The surface that this nanobody covered on the mannitol operon repressor of Pseudomonas syringae was mostly helical. A strip of hydrophobic side chains ran along one helix, with the N-terminal helix on one side, a leucine-bearing stretch on the other, and charged residues around the rim.

Target sequence: MISGQDNDKLRRLINEFHDESDRGCAVITICVLEEKLLELLEARVPKCSASELRNLAPLGRLSLSVDNAYLVGVLSERNRTEFKQLIKIRNMFAHKPLEGLSFLHHDIIHLCSKLILCDMVDELILEDARHRYVCSVVMLYLSLHHELEELERITELPDRGFVFED

Starting nanobody: QVKLQQSGGGLVQPGGSLRLSCAASESIENFFMAGWYRQAPGNQRELVATILLDGYPNYADSVKGRFTISRDNAKNTVYLQMNNLEPGDTAVYYCNLVSPVSSNGFESYWGQGTQVTVSS

This is the structural model for those sequences.
């Protein structure tokens, strides 16, 4: 069972979807995942300033931040792939804000059909695109949160002396 | 361990209505999703309806417009209102709750099943 604080965060995440359009859902979920990813990166790299951390996680460059998280070992290849698929779905909603896109649109349905985390519960059959999307967001969020609790900070490389022999 | 107790169901004539209930042993606010599935003899279990924590529902095409899934957080109960029942709706109905249990998975909890029989 997830801890009480983690359950509250999950409840707040899902409550942000309440009365939200499908576009609002896609935007909010990616914002929440990005925030968790930044926490992961901050906990992983040697201690640094917020501006130095932004070199790994530049604003407006979430796909790059995801790749950098993979490279520093806080994101598995499976979760990297899923995160990028979720970003792709959000980008569809963001690129065409006035076209009334929804989780019923055939292109969105197709992209949601490629999500994999939502399919990892053997007894759960998710055919609805929005259900698939939300499930994968929740699973990714929880996976990132678990990694935050388990990860170790990269050790800063120490300065080495130079030794010359006669 | 979460326990689900189903009630409602029984024998009804075509065109009739039933409401199935699924009471959970703990707060259903902790569950990501709830659902109803059904299984007729000789068939695979099929999805009937699901509802996310935020109240967003999904229905199988065969029941759209006739069935309504809902949840009552105060009573820790999930409902399936079934209207305008047809003989093809005859099956054992199962409720399902899905909870995240770790960063790596979900757990699924099932009720004991409730027979619904629609016969002329």

Residues are numbered sequentially along each chain, without an antibody numbering scheme. All structures and outcomes here are predictions from a structural model, and none was verified by experiment.

At the start, the binder's Phe32, Leu52, Pro100 and Phe106 covered the strip, formed by target Val134, Cys135, Val138, Met139 and Leu142. Each round tested substitutions on the reference, meaning the best design so far.

## Round 1: positions 52, 56 and 98

L52N/Y56S/V98L ranked far worse than the starting design. In CDR2, Leu52 had rested against target His131 and Val134, and Tyr56 against target Arg130 and His131, while Val98 in CDR3 met target Leu124. The variant could not be placed reliably, so its contacts were unknown. Small polar side chains in CDR2 plausibly gave up too much buried surface, though the larger Leu98 may have contributed.

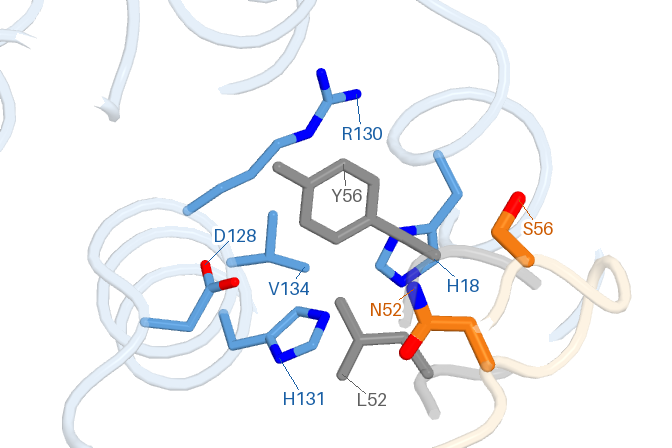
L52N and Y56S near target Arg130, His131 and Val134, with old side chains in gray, new ones in orange and target residues in blue. Throughout, dashed lines are the polar contacts of just the one model drawn; the description keeps to bonds found in a majority of the models.

## Round 2: positions 53, 56 and 96

L53Q/Y56M/N96S was a predicted loss. It replaced the binder's leucine against target Ile14 with a polar amide and again removed the ring at position 56. Binder Asn96 had only grazed target Leu124. No dependable pose emerged to show which change mattered.

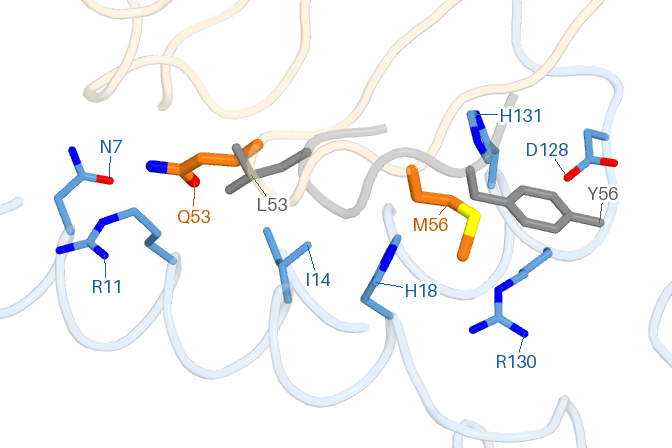
Y56M and L53Q with target Ile14, Arg130 and His131.

## Round 3: positions 53, 56 and 104

L53F/Y56R/N104D ranked about level with the start, which remained the reference. The binder adopted a different pose, in which Phe53 reached target Leu10 and Leu142 as well as Ile14. Its Arg56 lay against target His18, leaving the tyrosine's former partners, and its Asp104 formed a salt bridge with target Arg78. These new contacts brought no net advantage.

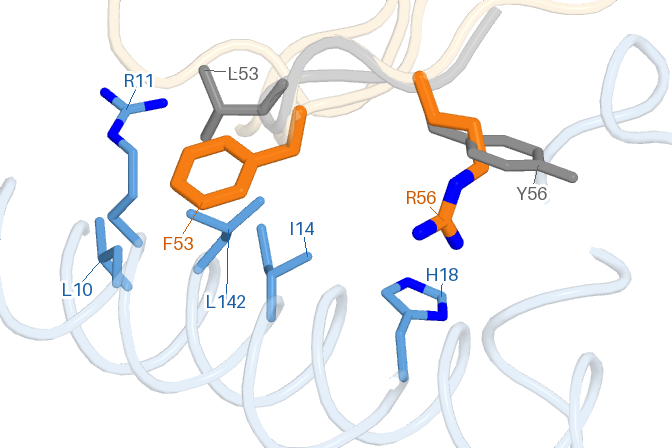
L53F and Y56R near target Leu10, Ile14, His18 and Leu142, with the old binder laid onto the new pose.

## Round 4: positions 52, 56 and 103

L52I/Y56W/S103A produced a large predicted gain and became the reference. In a shifted pose, binder Trp56 spread across target Ile14, Phe17, His18, Arg130 and Val134, while Ile52 met target Ile14, Val134 and Cys135. Binder Ala103, like the serine before it, hardly reached target His146.

The broad indole ring probably helped by spanning the N-terminal region and the central helix, although its effect was not isolated. The gain came despite binder Asp54 losing a salt bridge to target Arg130.

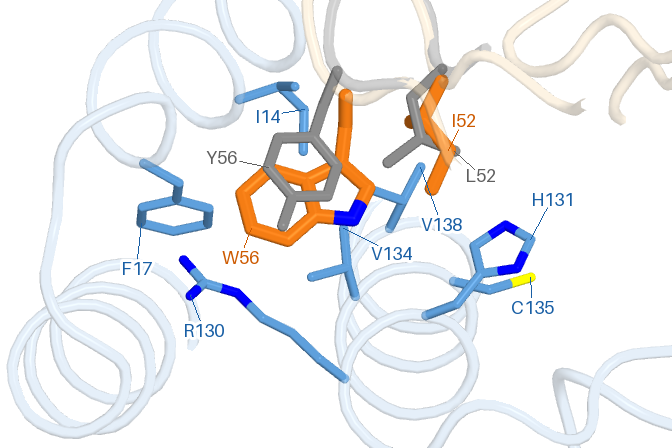
Y56W and L52I near target Ile14, Phe17, Val134 and Cys135, with the old binder laid onto the new pose.

## Round 5: positions 55, 104 and 106

G55R/N104D/F106V was predicted to be harmful. Binder Arg55 gained a hydrogen bond to target Asn15, and Asp104 a salt bridge to target Arg78. However, shrinking binder Phe106 to valine kept target Met139 but gave up Leu142, and binder Glu29 came near the similarly charged target Asp8. Those costs may have outweighed the polar gains, which often pay little where water competes.

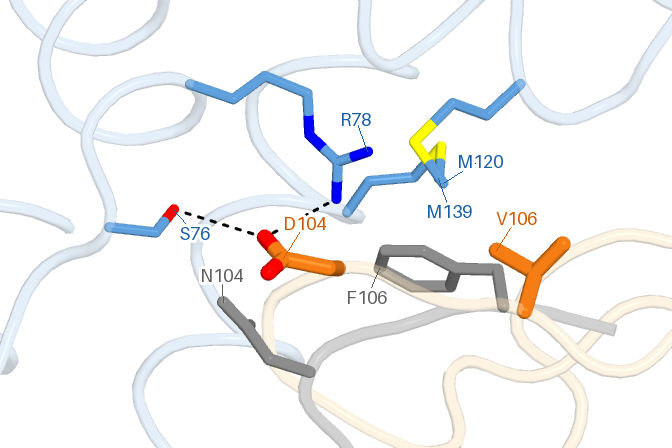
N104D and F106V near target Arg78, Met120 and Met139, with the old binder laid onto the new pose.

## Round 6: positions 54 and 98

D54N/V98R ranked far worse, and the model found no convincing placement for it. In the reference, binder Asp54 formed a salt bridge with target Arg11, and Val98 sat against target Val121 and Leu124. Neutralizing the aspartate or pushing a long, charged arginine into that hydrophobic spot could each explain the loss.

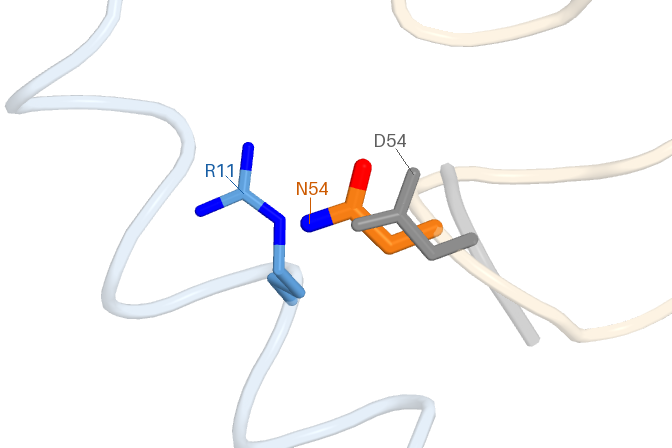
D54N beside target Arg11, with the variant laid onto the earlier design's pose.

## Round 7: positions 33, 57 and 100

M33L/P57A/P100M ranked better and was carried forward. Where binder Pro100 had met target Leu142, methionine also reached Met139 and Ser143, and a backbone hydrogen bond formed with target His146. Binder Leu33 kept target Leu124 but lost Cys135, and Ala57 only brushed target His131. Fuller coverage of the strip by a long, flexible side chain was a likely contributor.

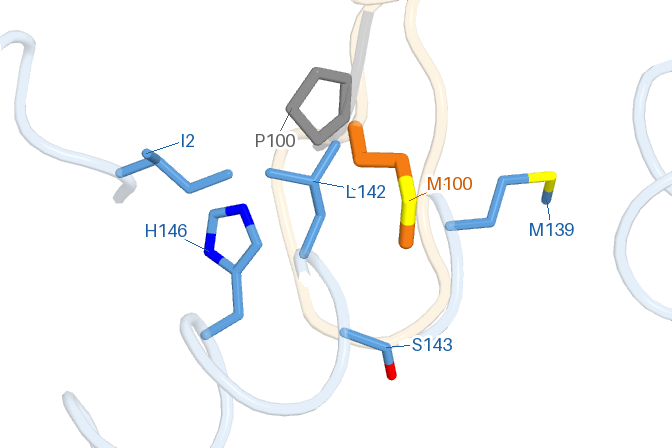
P100M with target Met139, Leu142, Ser143 and His146.

## Round 8: positions 50, 52 and 54

T50S/I52Y/D54V brought a large predicted loss. Binder Ser50 lost the threonine's hydrogen bond to target His131, and Val54 could not form a salt bridge with target Arg11. Binder Ile52 had nestled among target His131, Val134, Cys135 and Val138, whereas tyrosine made only glancing contacts, suggesting it was too bulky. Binder Trp56 also came away from target Ile14 and Phe17.

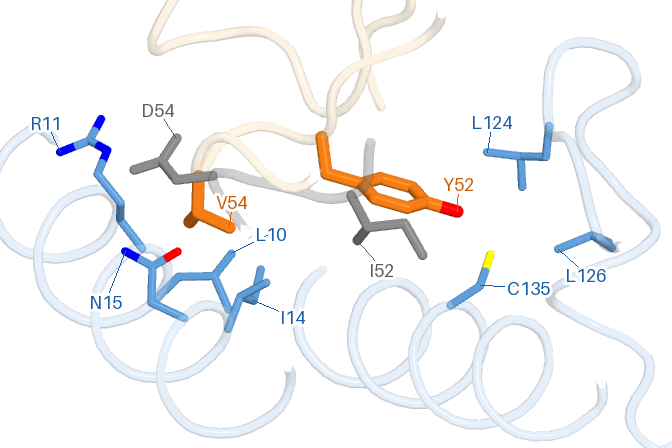
I52Y and D54V with target Arg11, Ile14, Leu124 and Cys135.

## Round 9: positions 53, 58 and 104

L53R/N58F/N104Q ranked worse. Binder Leu53 had lain against target Leu10, Ile14 and Val138, but arginine turned to hydrogen-bond with target Asn7, and the neighboring Asp54 lost its salt bridge. Binder Phe58 added contact with target Asp128, and Gln104 a backbone hydrogen bond with target Arg78, apparently too little to compensate.

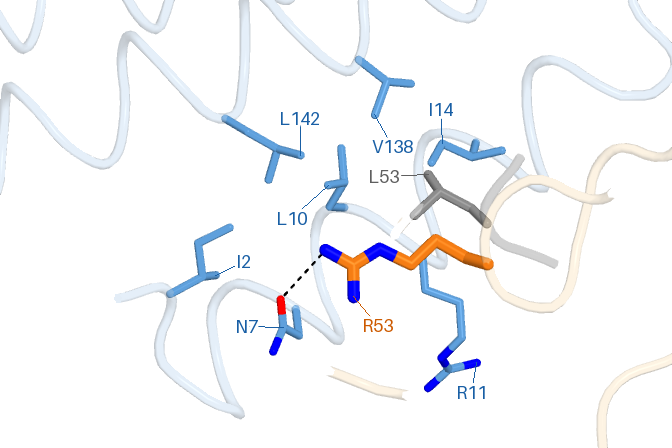
L53R with target Asn7, Leu10, Ile14 and Val138.

## Round 10: positions 29 and 106

E29S/F106V was predicted to be helpful and became the reference. Serine removed the binder's negative charge near target Asp8 while keeping a backbone hydrogen bond to target Asn7. Binder Val106 held on to target Met120 but lost Val121 and Met139. Elsewhere, binder Asp54 and Gly55 gained backbone hydrogen bonds with target Asn15.

Since F106V had also appeared in the losing round 5, relief of charge repulsion was the more appealing explanation, though neither substitution was tested alone.

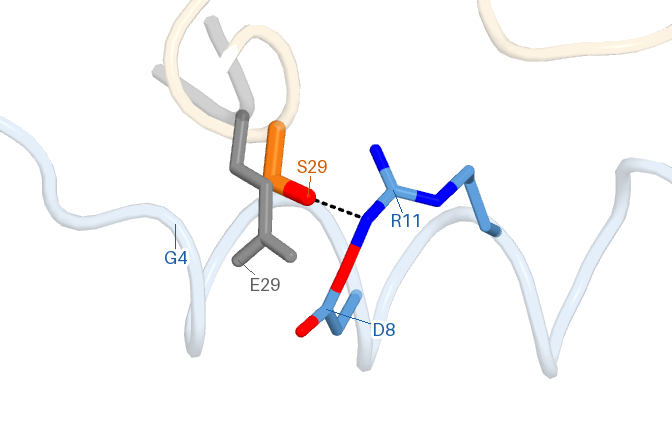
E29S with target Gly4, Asp8 and Arg11.

## Round 11: positions 53, 54 and 103

With L53V/D54Q/A103Q, the design ranked far worse. The binder's shorter Val53 no longer reached target Leu10 or Ile14, and Gln54 lost the salt bridge to target Arg11. Binder Gln103 found a hydrogen bond to the backbone of target Val74 but left His146. The loosening of CDR2 was probably the larger problem.

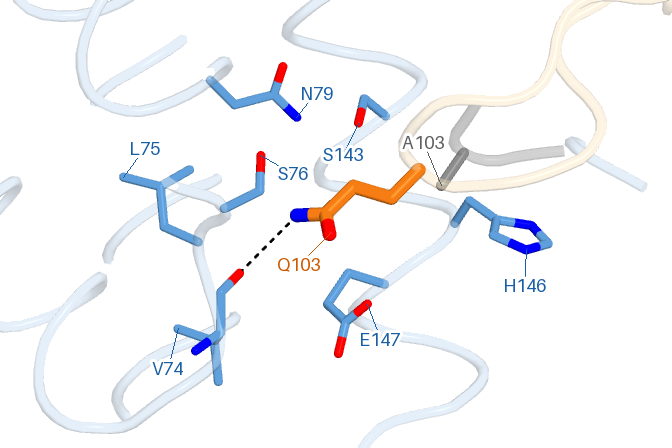
A103Q with target Val74, Ser143, His146 and Glu147.

## Round 12: positions 29, 100 and 104

S29D/M100F/N104Q was predicted to be very harmful. Binder Phe100 touched target Ile2 but abandoned Met139, and Gln104 lost the asparagine's hydrogen bond to target Arg78. Binder Asp29 kept its backbone bond to target Asn7 while restoring a negative charge. A rigid ring may have followed the helix less well than methionine, but the contacts did not single out a cause.

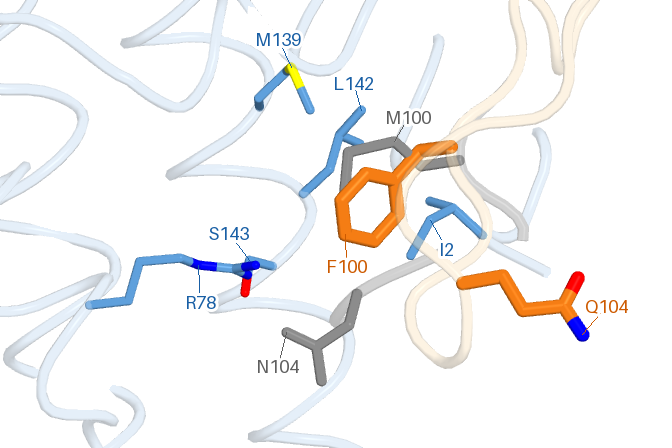
M100F and N104Q with target Ile2, Arg78, Met139 and Leu142.

## Round 13: positions 29, 53 and 54

S29G/L53P/D54F ranked far worse and yielded no trustworthy pose. It removed both the binder's leucine against target Leu10 and Ile14 and its aspartate paired with target Arg11. Proline may also have distorted CDR2, while glycine could have made CDR1 floppier.

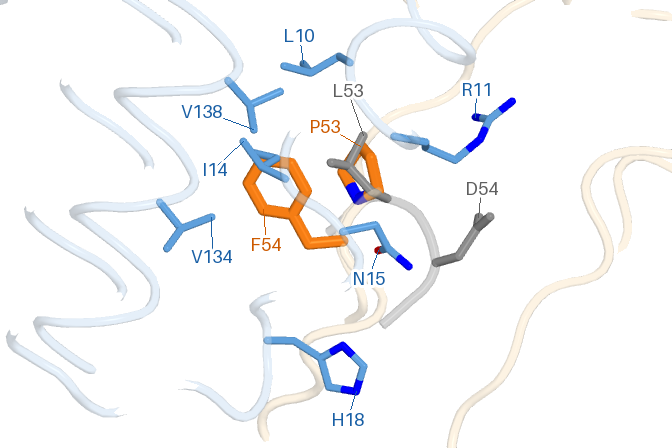
D54F and L53P near target Leu10, Arg11 and Ile14, with the variant laid onto the earlier design's pose.

## Round 14: positions 30, 55 and 102

N30D/G55R/S102G was predicted to be harmless but did not displace the reference. Binder Arg55 lay along target Asn15 and His18 and formed a salt bridge with Asp19, where glycine had offered only a backbone bond. Binder Asp30 still bonded to target Asn7, and position 102 stayed peripheral. Once again, an added charge pair came with no overall gain.

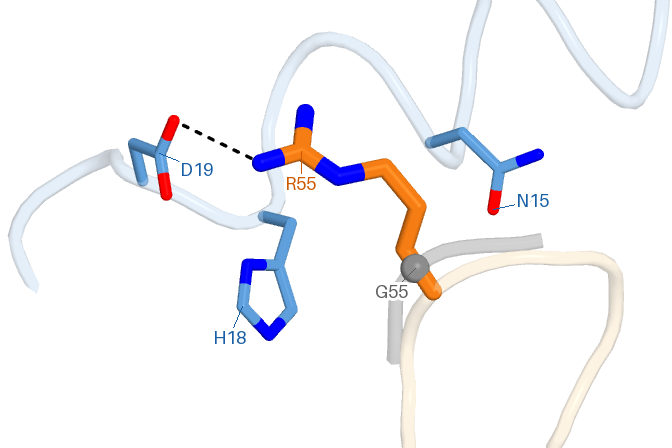
G55R with target Asn15, His18 and Asp19.

## Round 15: positions 29, 52 and 55

S29R/I52L/G55E left the ranking essentially unchanged and was not kept. Binder Leu52 retained target Val134 and Cys135 and traded His131 for Val138, a conservative exchange. Binder Glu55 added contact with target His18, while Arg29 made no lasting contact. Small gains and losses may have cancelled.

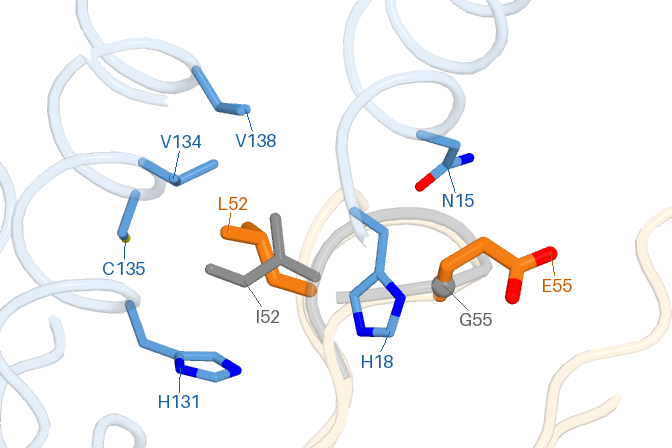
I52L and G55E with target Asn15, His18, Val134 and Cys135.

## Round 16: positions 54 and 55

D54A/G55P ranked worse. Binder Ala54 still touched target Arg11 but could not pair with its charge, and Pro55 leaned on target His18. Both positions lost their backbone hydrogen bonds with target Asn15, which, along with the missing salt bridge, plausibly explained the decline.

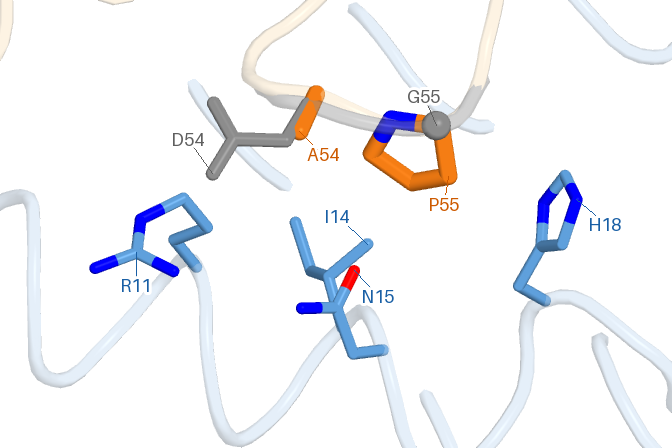
G55P and D54A with target Arg11, Asn15 and His18.

## The resulting design

The best design overall came from round 10 and ranked far better than the start, with a confidently predicted interface. It carried E29S/M33L/L52I/Y56W/P57A/P100M/S103A/F106V.

Final nanobody: QVKLQQSGGGLVQPGGSLRLSCAASESISNFFLAGWYRQAPGNQRELVATIILDGWANYADSVKGRFTISRDNAKNTVYLQMNNLEPGDTAVYYCNLVSMVSANGVESYWGQGTQVTVSS

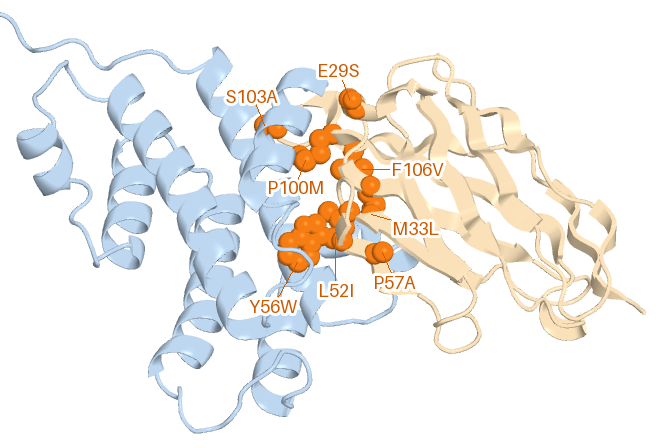
The final complex, with the target in pale blue, the binder in pale orange and side chains that differ from the start as orange spheres.

## What this target wants

The predictions favored hydrophobic coverage of the central helix and its N-terminal neighbor. On the binder, that meant isoleucine or leucine at 52 against target Val134 and Cys135, leucine at 53 against target Leu10 and Ile14, and tryptophan at 56 reaching target Phe17 and His18. Binder Phe32 and a flexible Met100 covered target Met139 and Leu142. Because substitutions came in groups, these preferences remain inferences.

Around that core, the predictions favored aspartate at binder position 54, facing target Arg11, since every variant that replaced it ranked lower. The best design also kept hydrogen bonds from binder Thr50 to target His131 and from binder Asn104 to target Arg78, and placed a neutral serine at 29. Binder position 55 could accommodate either charge, without evident benefit.

The binder changes to avoid, by these predictions, were polar or bulky aromatic residues at 52, polar or shortened ones at 53, arginine at 98, and an acid at 29 near target Asp8. New polar contacts at the rim generally did not make up for lost packing in the core.